User: The target is the WXG100 family type VII secretion target from Nocardia.

Target sequence: MGGGADSFAVDIAALRIAAATLRDSAESLRLQARRIDEHMFGIGNDEAGRNYAEHGMSVHRGLEHLAGWLRDWATATATTASGLDTAVTEYERTDRERAEQTPR

Starting binder: MKDKKYYKEVIELLEEVFEYLKKLLDILEEIEKILEKNSDDKDAPFVRRLYRRYRRFFREQLEPVLEEIKEDVEEIEKEEEEEEEED

Predicted structure:
């Protein structure tokens, strides 16, 4: 193979799409966490029979854990998207500087 | 039956969340592959670490809890059906 420069070619467009998709996913994860909060049930589910209380508490705790995980995941995903945006910006700046260094 | 409809809505919500998380893992894997082609890229270890962390979390923690929630909801539905059939 020729020069090593070809092996370093970064697909900036693909990374931009990935970063945008991650930001959309982070927002969707936060929305899902809110939907889970709105569907909480447990001991106070007054339409359930008396045996419902134990299973209801278990479902409630599970939903609390899931909502917390989704929020944590959303934060980490948004942070990753920001890191990719920064990396793409650096790649574009370097490419522009190379183009400007090549006289007409 | 209000409670039965509500339990179905919870299960459907959990399934939608699960599919979203699978999609997110696929995206992270694709990013890792892109960055892996550039072995000198300092961002590759960052994304790889995040992907591995969430993949392990998904497999070891999320899937078991999701299954436990589904089982508990199914037990509630079963108990309600048995009460209806005793008439």
């Amino acid at each position: 193979m020729g020069g090593g420069a070809d092996s370093f070619a970064v697909d900036i467009a693909a990374l931009r799409i990935a970063a945008a998709t991650l930001r959309d996913s982070a927002e969707s994860l936060r929305l899902q966490a809110r939907r889970i909060d709105e569907h909480m049930f447990g001991i106070g589910n007054d339409e359930a029979g008396r045996n419902y209380a134990e299973h209801g508490m278990s479902v409630h705790r599970g939903l609390e854990h899931l909502a917390g995980w989704l929020r944590d995941w959303a934060t980490a995903t948004a942070t990753t998207a920001s890191g990719l945006d920064t990396a793409v910006t650096e790649y574009e700046r370097t490419d522009r500087e190379r183009a400007e260094q090549t006289p007409r | 039956m209000k409670d039965k409809k509500y339990y179905k809505e919870v299960i459907e919500l959990l399934e939608e969340v699960f599919e979203y998380l699978k999609k997110l893992l696929d995206i992270l894997e694709e990013i890792e592959k892109i960055l892996e082609k550039n072995s000198d890229d300092k961002d590759a270890p960052f994304v790889r670490r995040l992907y591995r962390r969430y993949r392990r979390f998904f497999r070891e923690q999320l899937e078991p809890v999701l299954e436990e929630i589904k089982e508990d909801v199914e037990e509630i539905e079963k108990e309600e059906e048995e009460e209806e059939e005793e008439d």

However plausible, the structures and binding effects here are all computed, not measured.

What comes of alanine in place of the binder's Leu13 and glycine in place of its Leu14?

Advisor: This variant underperforms the start in silico, so the start remains the running best. Neither has a reliable pose, but both swaps strip hydrophobic bulk from the first helix, and glycine may also loosen it.

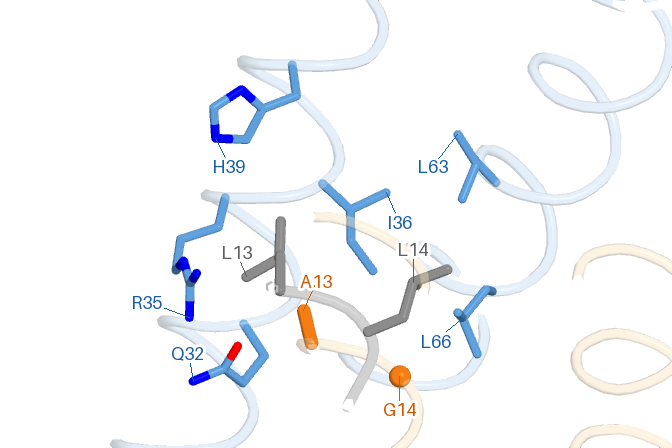
Binder swaps Leu13 to alanine and Leu14 to glycine near target Ile36, Leu63 and Leu66, with old side chains gray, new ones orange and target residues blue. Throughout, dashed lines are the polar contacts of just the one model drawn; the text follows the consensus of the predictions, so the two can differ.

User: And phenylalanine in place of both Glu16 and Leu28, with tyrosine in place of Phe58?

Advisor: Predicted binding is about unchanged, and the swaps are dropped. The binder still has no dependable placement from which to read contacts.

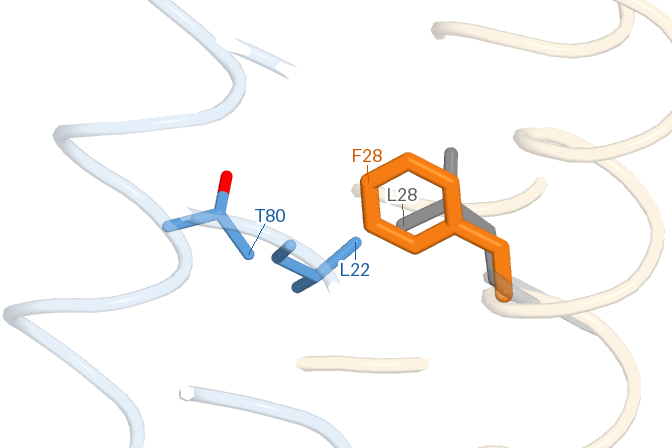
Binder Leu28 to phenylalanine, with target Leu22 and Thr80.

User: What about alanine in place of Leu13, and asparagine in place of Leu21 and Ile69?

Advisor: These are predicted to diminish binding, so the start stays. The pose remains uncertain, though shrinking or making polar these hydrophobic side chains could weaken either fold or interface.

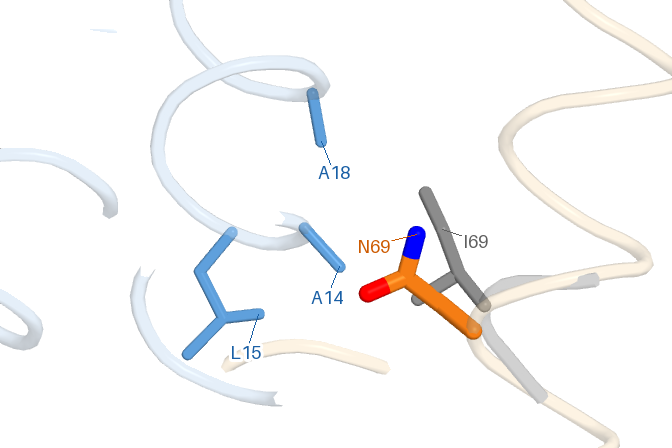
Binder Ile69 to asparagine, with the old binder overlaid on the new pose and target Ala14, Leu15 and Ala18.

User: Tyrosine in place of Arg53 and isoleucine in place of Leu62?

Advisor: The pair outperforms the start in silico and becomes the running best. A credible pose emerges, with Ile62 in the second helix against the target's Trp69 and Trp73, whose broad rings suit a hydrophobic partner. Tyr53 makes no lasting target contact, but neither swap can be credited alone.

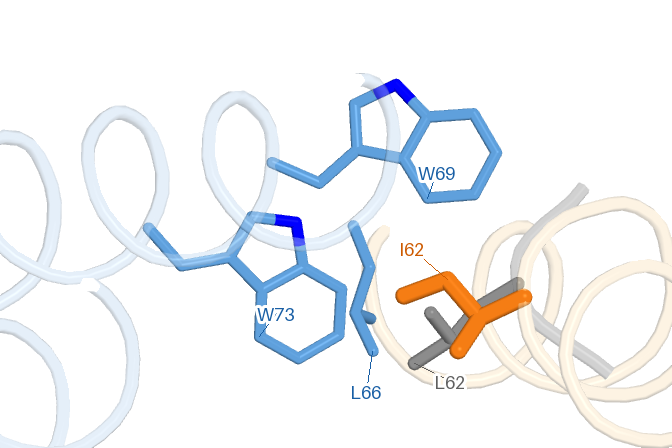
Binder Leu62 to isoleucine, with target Leu66, Trp69 and Trp73.

User: How about tyrosine in place of Leu14, serine in place of Glu79 and aspartate in place of Glu86?

Advisor: They are predicted to diminish binding sharply and are discarded. The pose becomes unreliable again. Leu14 grazed the target's Leu63 and Leu66, Glu79 lay against its Tyr52, and Glu86 had no regular partner. Crowding by tyrosine or lost reach with serine could be responsible.

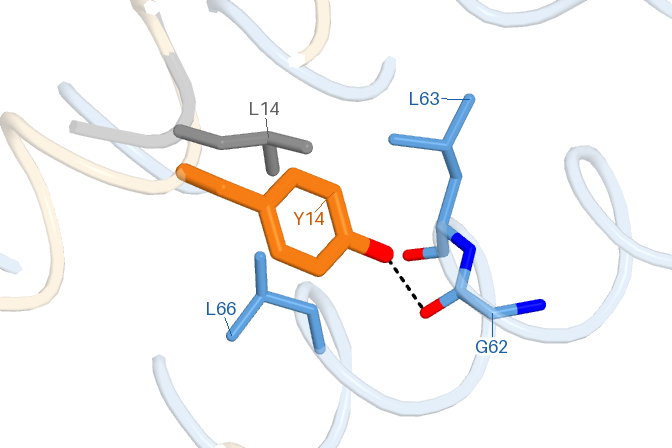
Binder Leu14 to tyrosine, with target Gly62, Leu63 and Leu66.

User: Asparagine in place of Asp40 and Val65, with threonine in place of Phe57?

Advisor: This set is predicted to boost binding and becomes the running best. Asn65 keeps valine's contacts with the target's Gly62 and Trp69 and adds a hydrogen bond to the Gly62 backbone, which glycine leaves accessible. Binder Tyr20 also gains hydrogen bonds to target Ser25 while leaving Gln32. These gains may outweigh the losses: loop residue 40 gives up its bond to target Tyr91, and Thr57 retains target Trp73 but not Trp69.

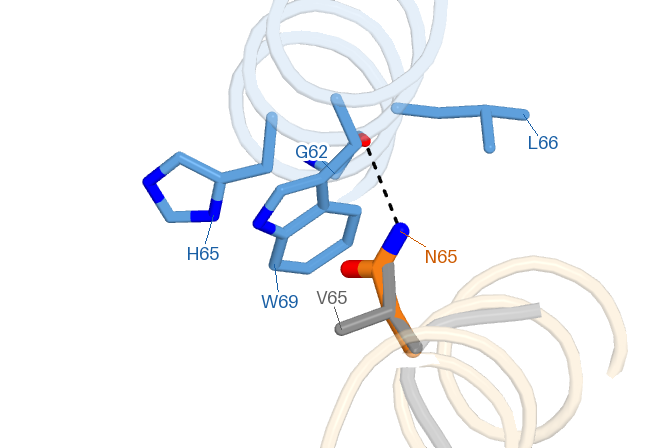
Binder Val65 to asparagine, with target Gly62, His65, Leu66 and Trp69.

User: What does tyrosine in place of Glu9 do?

Advisor: It performs about the same in silico and is not kept. The ring rests on the target's His39, which glutamate only brushed, but binder Val10 loses that histidine and Tyr20 loosens from target Ser25. The changes may cancel.

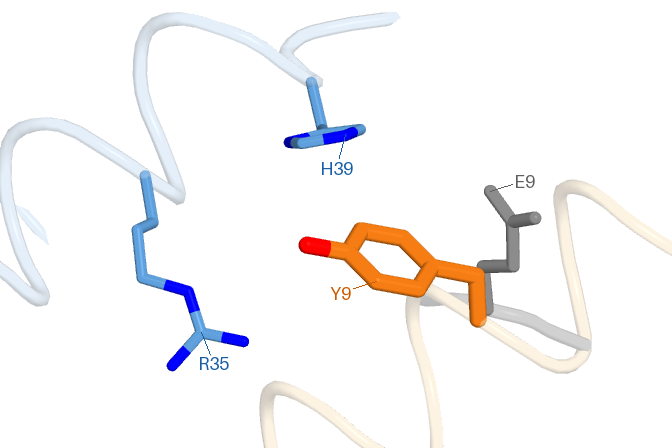
Binder Glu9 to tyrosine, with target Arg35 and His39.

User: And glutamine in place of Ile69?

Advisor: Little change in binding is predicted, so Ile69 stays. Glutamine still reaches the target's Gly62 and Leu63, perhaps through its nonpolar stem, though it loses Val59 and binder Asn65 loses its backbone bond.

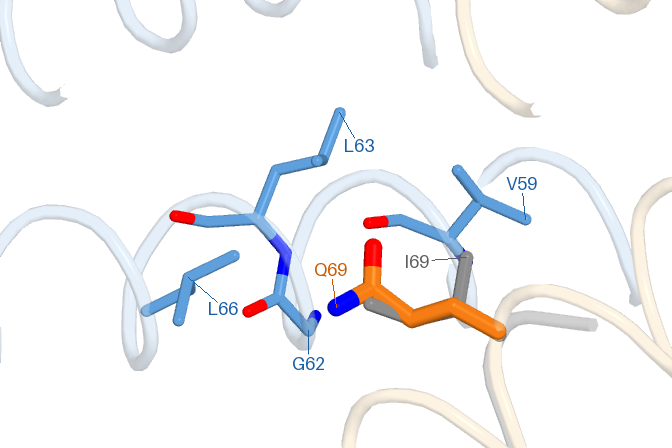
Binder Ile69 to glutamine, with target Val59, Gly62, Leu63 and Leu66.

User: Arginine in place of Tyr6 and Glu16, plus tyrosine in place of Leu50?

Advisor: In silico, this underperforms the running best and is dropped. Glu16 formed a salt bridge with the target's Arg35, whereas arginine puts like charges together. Arg6 trades tyrosine's hydrogen bond to the target's His39 backbone for contact with Phe41, and Tyr50 only skims target Thr80, where leucine sat closely. Any of these could contribute.

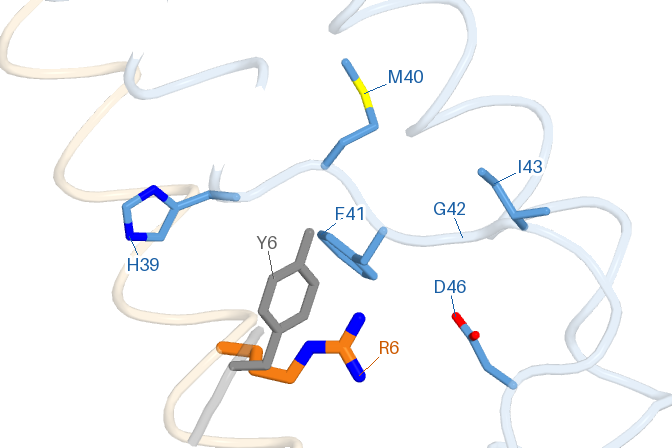
Binder Tyr6 to arginine, with target His39, Phe41 and Ile43.

User: What about alanine in place of Val10, aspartate in place of Glu16 and leucine in place of Ile27?

Advisor: The combination is predicted to diminish binding and is set aside. Aspartate keeps the charge but appears too short for the salt bridge to target Arg35. Ala10 shifts from target His39 to Leu63. Leu27 adds target Ala18 and Leu22 to its Thr21 contact, apparently without compensating.

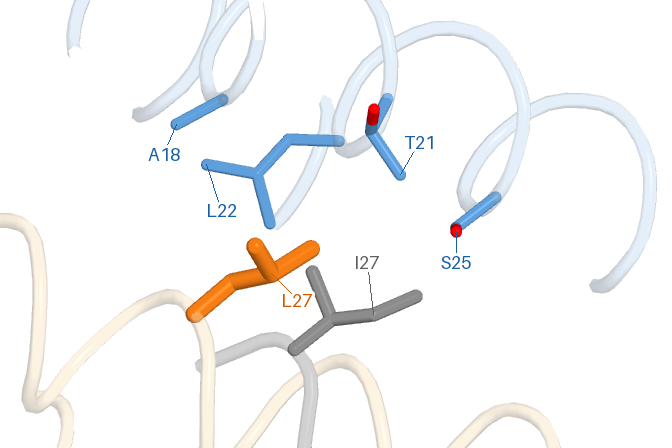
Binder Ile27 to leucine, with target Ala18, Thr21 and Leu22.

User: Phenylalanine in place of Leu13, glutamate in place of Thr57 and isoleucine in place of Glu75?

Advisor: The variant underperforms in silico, leaving the running best unchanged. Phe13 spreads beyond the target's Arg35 and Ile36 to Gln32 and Phe41, but binder Tyr6 and Val10 lose target His39, possibly pushed away by the ring. Glu57 also loses target Trp73, while Ile75 preserves contact with His55.

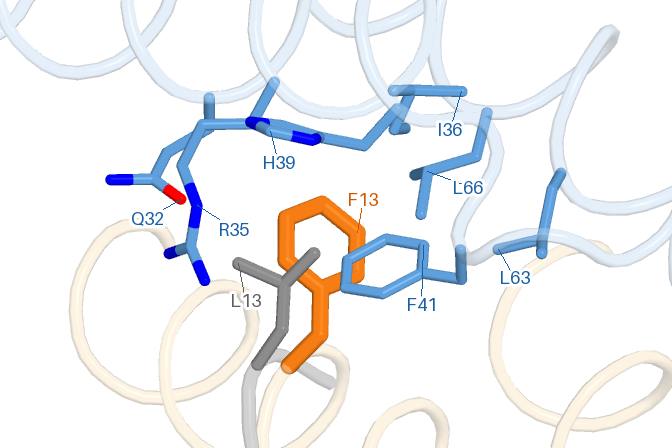
Binder Leu13 to phenylalanine, with target Gln32, Arg35, Ile36, His39 and Phe41.

User: Asparagine in place of Glu9, phenylalanine in place of Tyr20 and aspartate in place of Tyr54?

Advisor: Predicted binding holds roughly level, and none is kept. Asn9 remains marginal at target His39. Phe20 still covers the target's Ser25, Ser28 and Leu29 without bonding to Ser25. Asp54 touches target Trp73 but loses the hydrogen bonds to its backbone and to Thr77. Those bonds seem dispensable here.

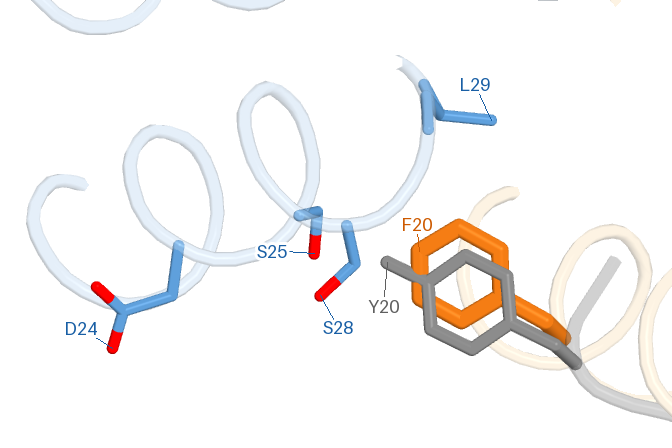
Binder Tyr20 to phenylalanine, with target Ser25, Ser28 and Leu29.

User: And phenylalanine in place of Tyr54, leucine in place of Gln61 and aspartate in place of Glu68?

Advisor: This roughly ties the running best in silico and is not adopted. Phe54 lacks tyrosine's hydrogen bonds but lies against the target's Trp73 and Ala76. Leu61 keeps contact with target Trp69 without glutamine's bond to it, so packing may suffice in this combination. Residue 68 stays off the interface.

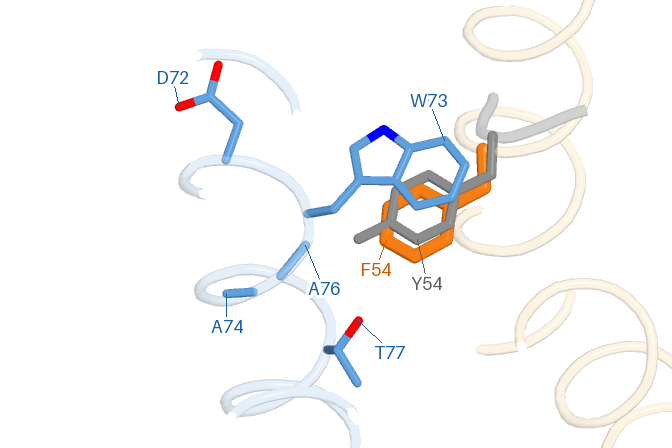
Binder Tyr54 to phenylalanine, with target Trp73, Ala76 and Thr77.

User: Phenylalanine in place of Met1?

Advisor: No real change in binding is predicted, so methionine stays. It had no consistent partner at the binder's tip, and the ring merely grazes target Glu47, probably burying little surface.

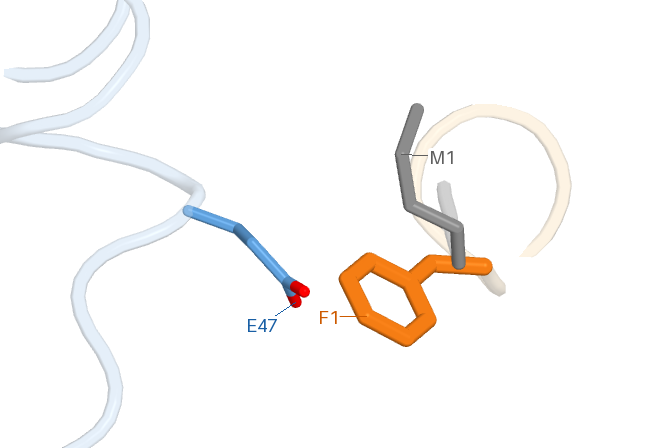
Binder Met1 to phenylalanine, with target Glu47.

User: What about alanine in place of Val10 by itself?

Advisor: Alone, it is predicted to diminish binding, and valine stays. Both residues touch the target's His39, so the contacts explain little. Valine's extra bulk may fill the space better, and its loss could account for the earlier setback involving Ala10.

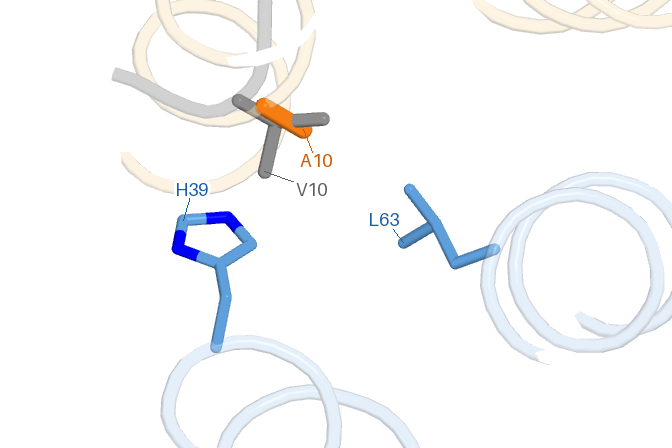
Binder Val10 to alanine, with target His39 and Leu63.

User: Valine in place of the binder's Leu66?

Advisor: It outperforms the running best in silico by a wide margin and takes over. The contacts offer no clear reason: leucine only brushed the target's own Leu66, and valine has no regular target partner. Elsewhere, binder Ile34 gains target Ala14, while Gln61 loses its bond to target Trp69. Perhaps the smaller side chain lets the helices settle better.

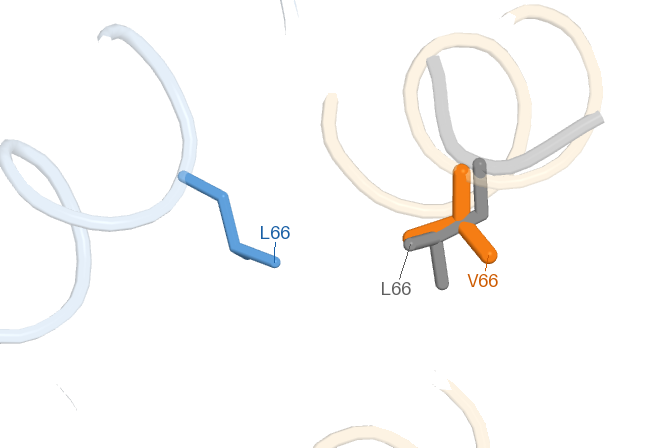
Binder Leu66 to valine, with target Leu66.

User: Glutamine in place of Ile76?

Advisor: That underperforms in silico, so isoleucine remains. It nestles against the target's Tyr52 and His55, whereas glutamine only skims His55 and Gly56. These rings seem to prefer a compact hydrophobic neighbor to a flexible amide.

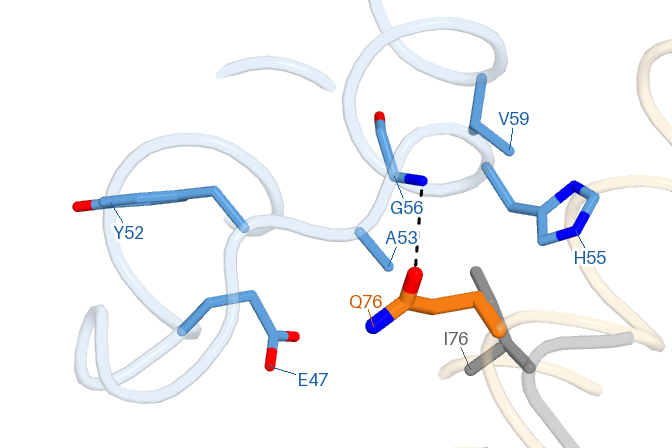
Binder Ile76 to glutamine, with target Tyr52, His55 and Gly56.

User: And leucine in place of Gln61 on its own?

Advisor: The swap is predicted to diminish binding greatly and is dropped. Both side chains touch target Trp69, and glutamine's hydrogen bond was already gone, so local contacts do not explain it. Farther away, binder Val17 loses target Leu66 and Ile27 loses target Leu22, suggesting a shifted fit. Leucine was tolerated earlier, with companion swaps and before Val66, so context appears to matter.

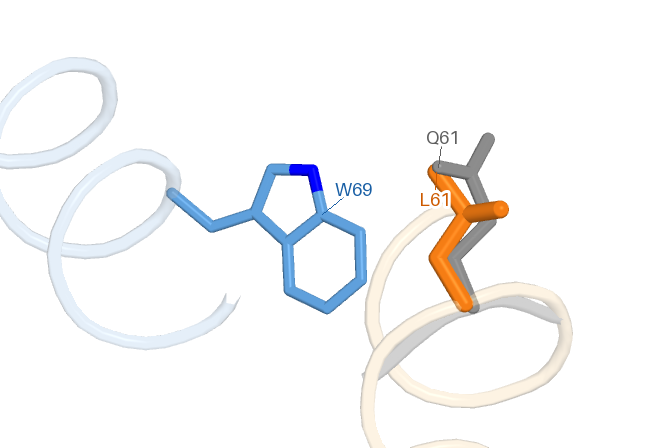
Binder Gln61 to leucine, with target Trp69.

User: Alanine in place of Glu29 and lysine in place of Tyr54?

Advisor: This variant underperforms heavily in silico and is not kept. Residue 29 is off the interface either way. Lys54 still touches target Trp73 but loses tyrosine's hydrogen bonds, and binder Thr57 slips off Trp73. Since earlier variants tolerated losing those bonds, lysine's charge or length, the alanine, or the Val66 background may be responsible.

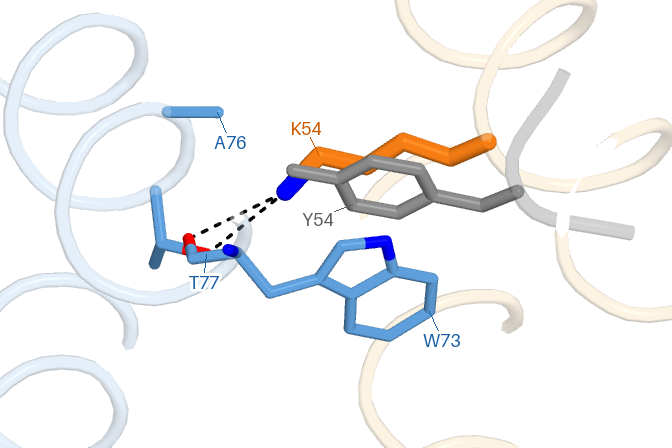
Binder Tyr54 to lysine, with target Trp73, Ala76 and Thr77.

User: Which design is best overall, and what does this target want?

Advisor: The best carries Asn40, Tyr53, Thr57, Ile62, Asn65 and Val66, and far outperforms the start in silico, with a confidently predicted interface.

Its sequence: MKDKKYYKEVIELLEEVFEYLKKLLDILEEIEKILEKNSNDKDAPFVRRLYRYYRRTFREQIEPNVEEIKEDVEEIEKEEEEEEEED

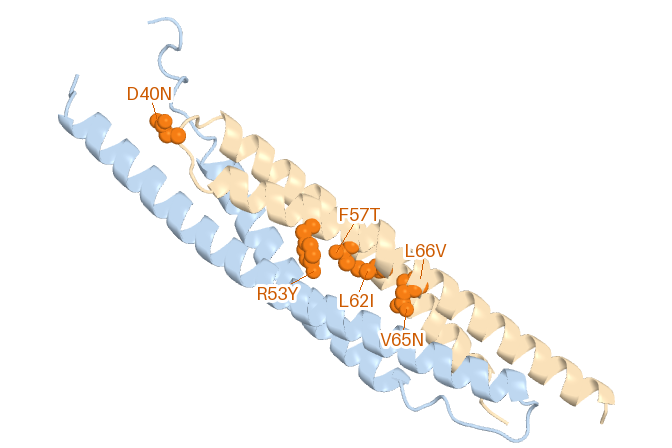
The final complex, with the target pale blue, the binder pale orange and side chains that differ from the start as orange spheres.

The predictions favor a long hydrophobic face with polar partners along its edges. At the center, the target's Trp69 and Trp73 are covered by binder Leu21, Leu24, Tyr54, Thr57, Gln61 and Ile62. Binder Ile27, Leu28, Ile31, Ile34 and Leu35 extend the nonpolar surface over the target's Ala14 to Leu22 stretch, though none is tested alone.

Single swaps give the clearest preferences: valine over alanine at binder position 10, glutamine over leucine at 61 in the final design, valine over leucine at 66, and hydrophobic isoleucine at 76 against target Tyr52 and His55. Grouped swaps more tentatively favor leucine at 13, a long acidic side chain at 16 for target Arg35, and an amide at 65 for the target's Gly62 backbone. Positions 1, 9 and 69 show some tolerance, as does losing the hydroxyl at 20.

The predictions discourage stripping hydrophobic bulk from the first helix and, less certainly, placing large rings at 13 or 14 or positive charges at 16 or 54. Extra contact at one position does not reliably improve predicted binding, especially when neighbors lose theirs.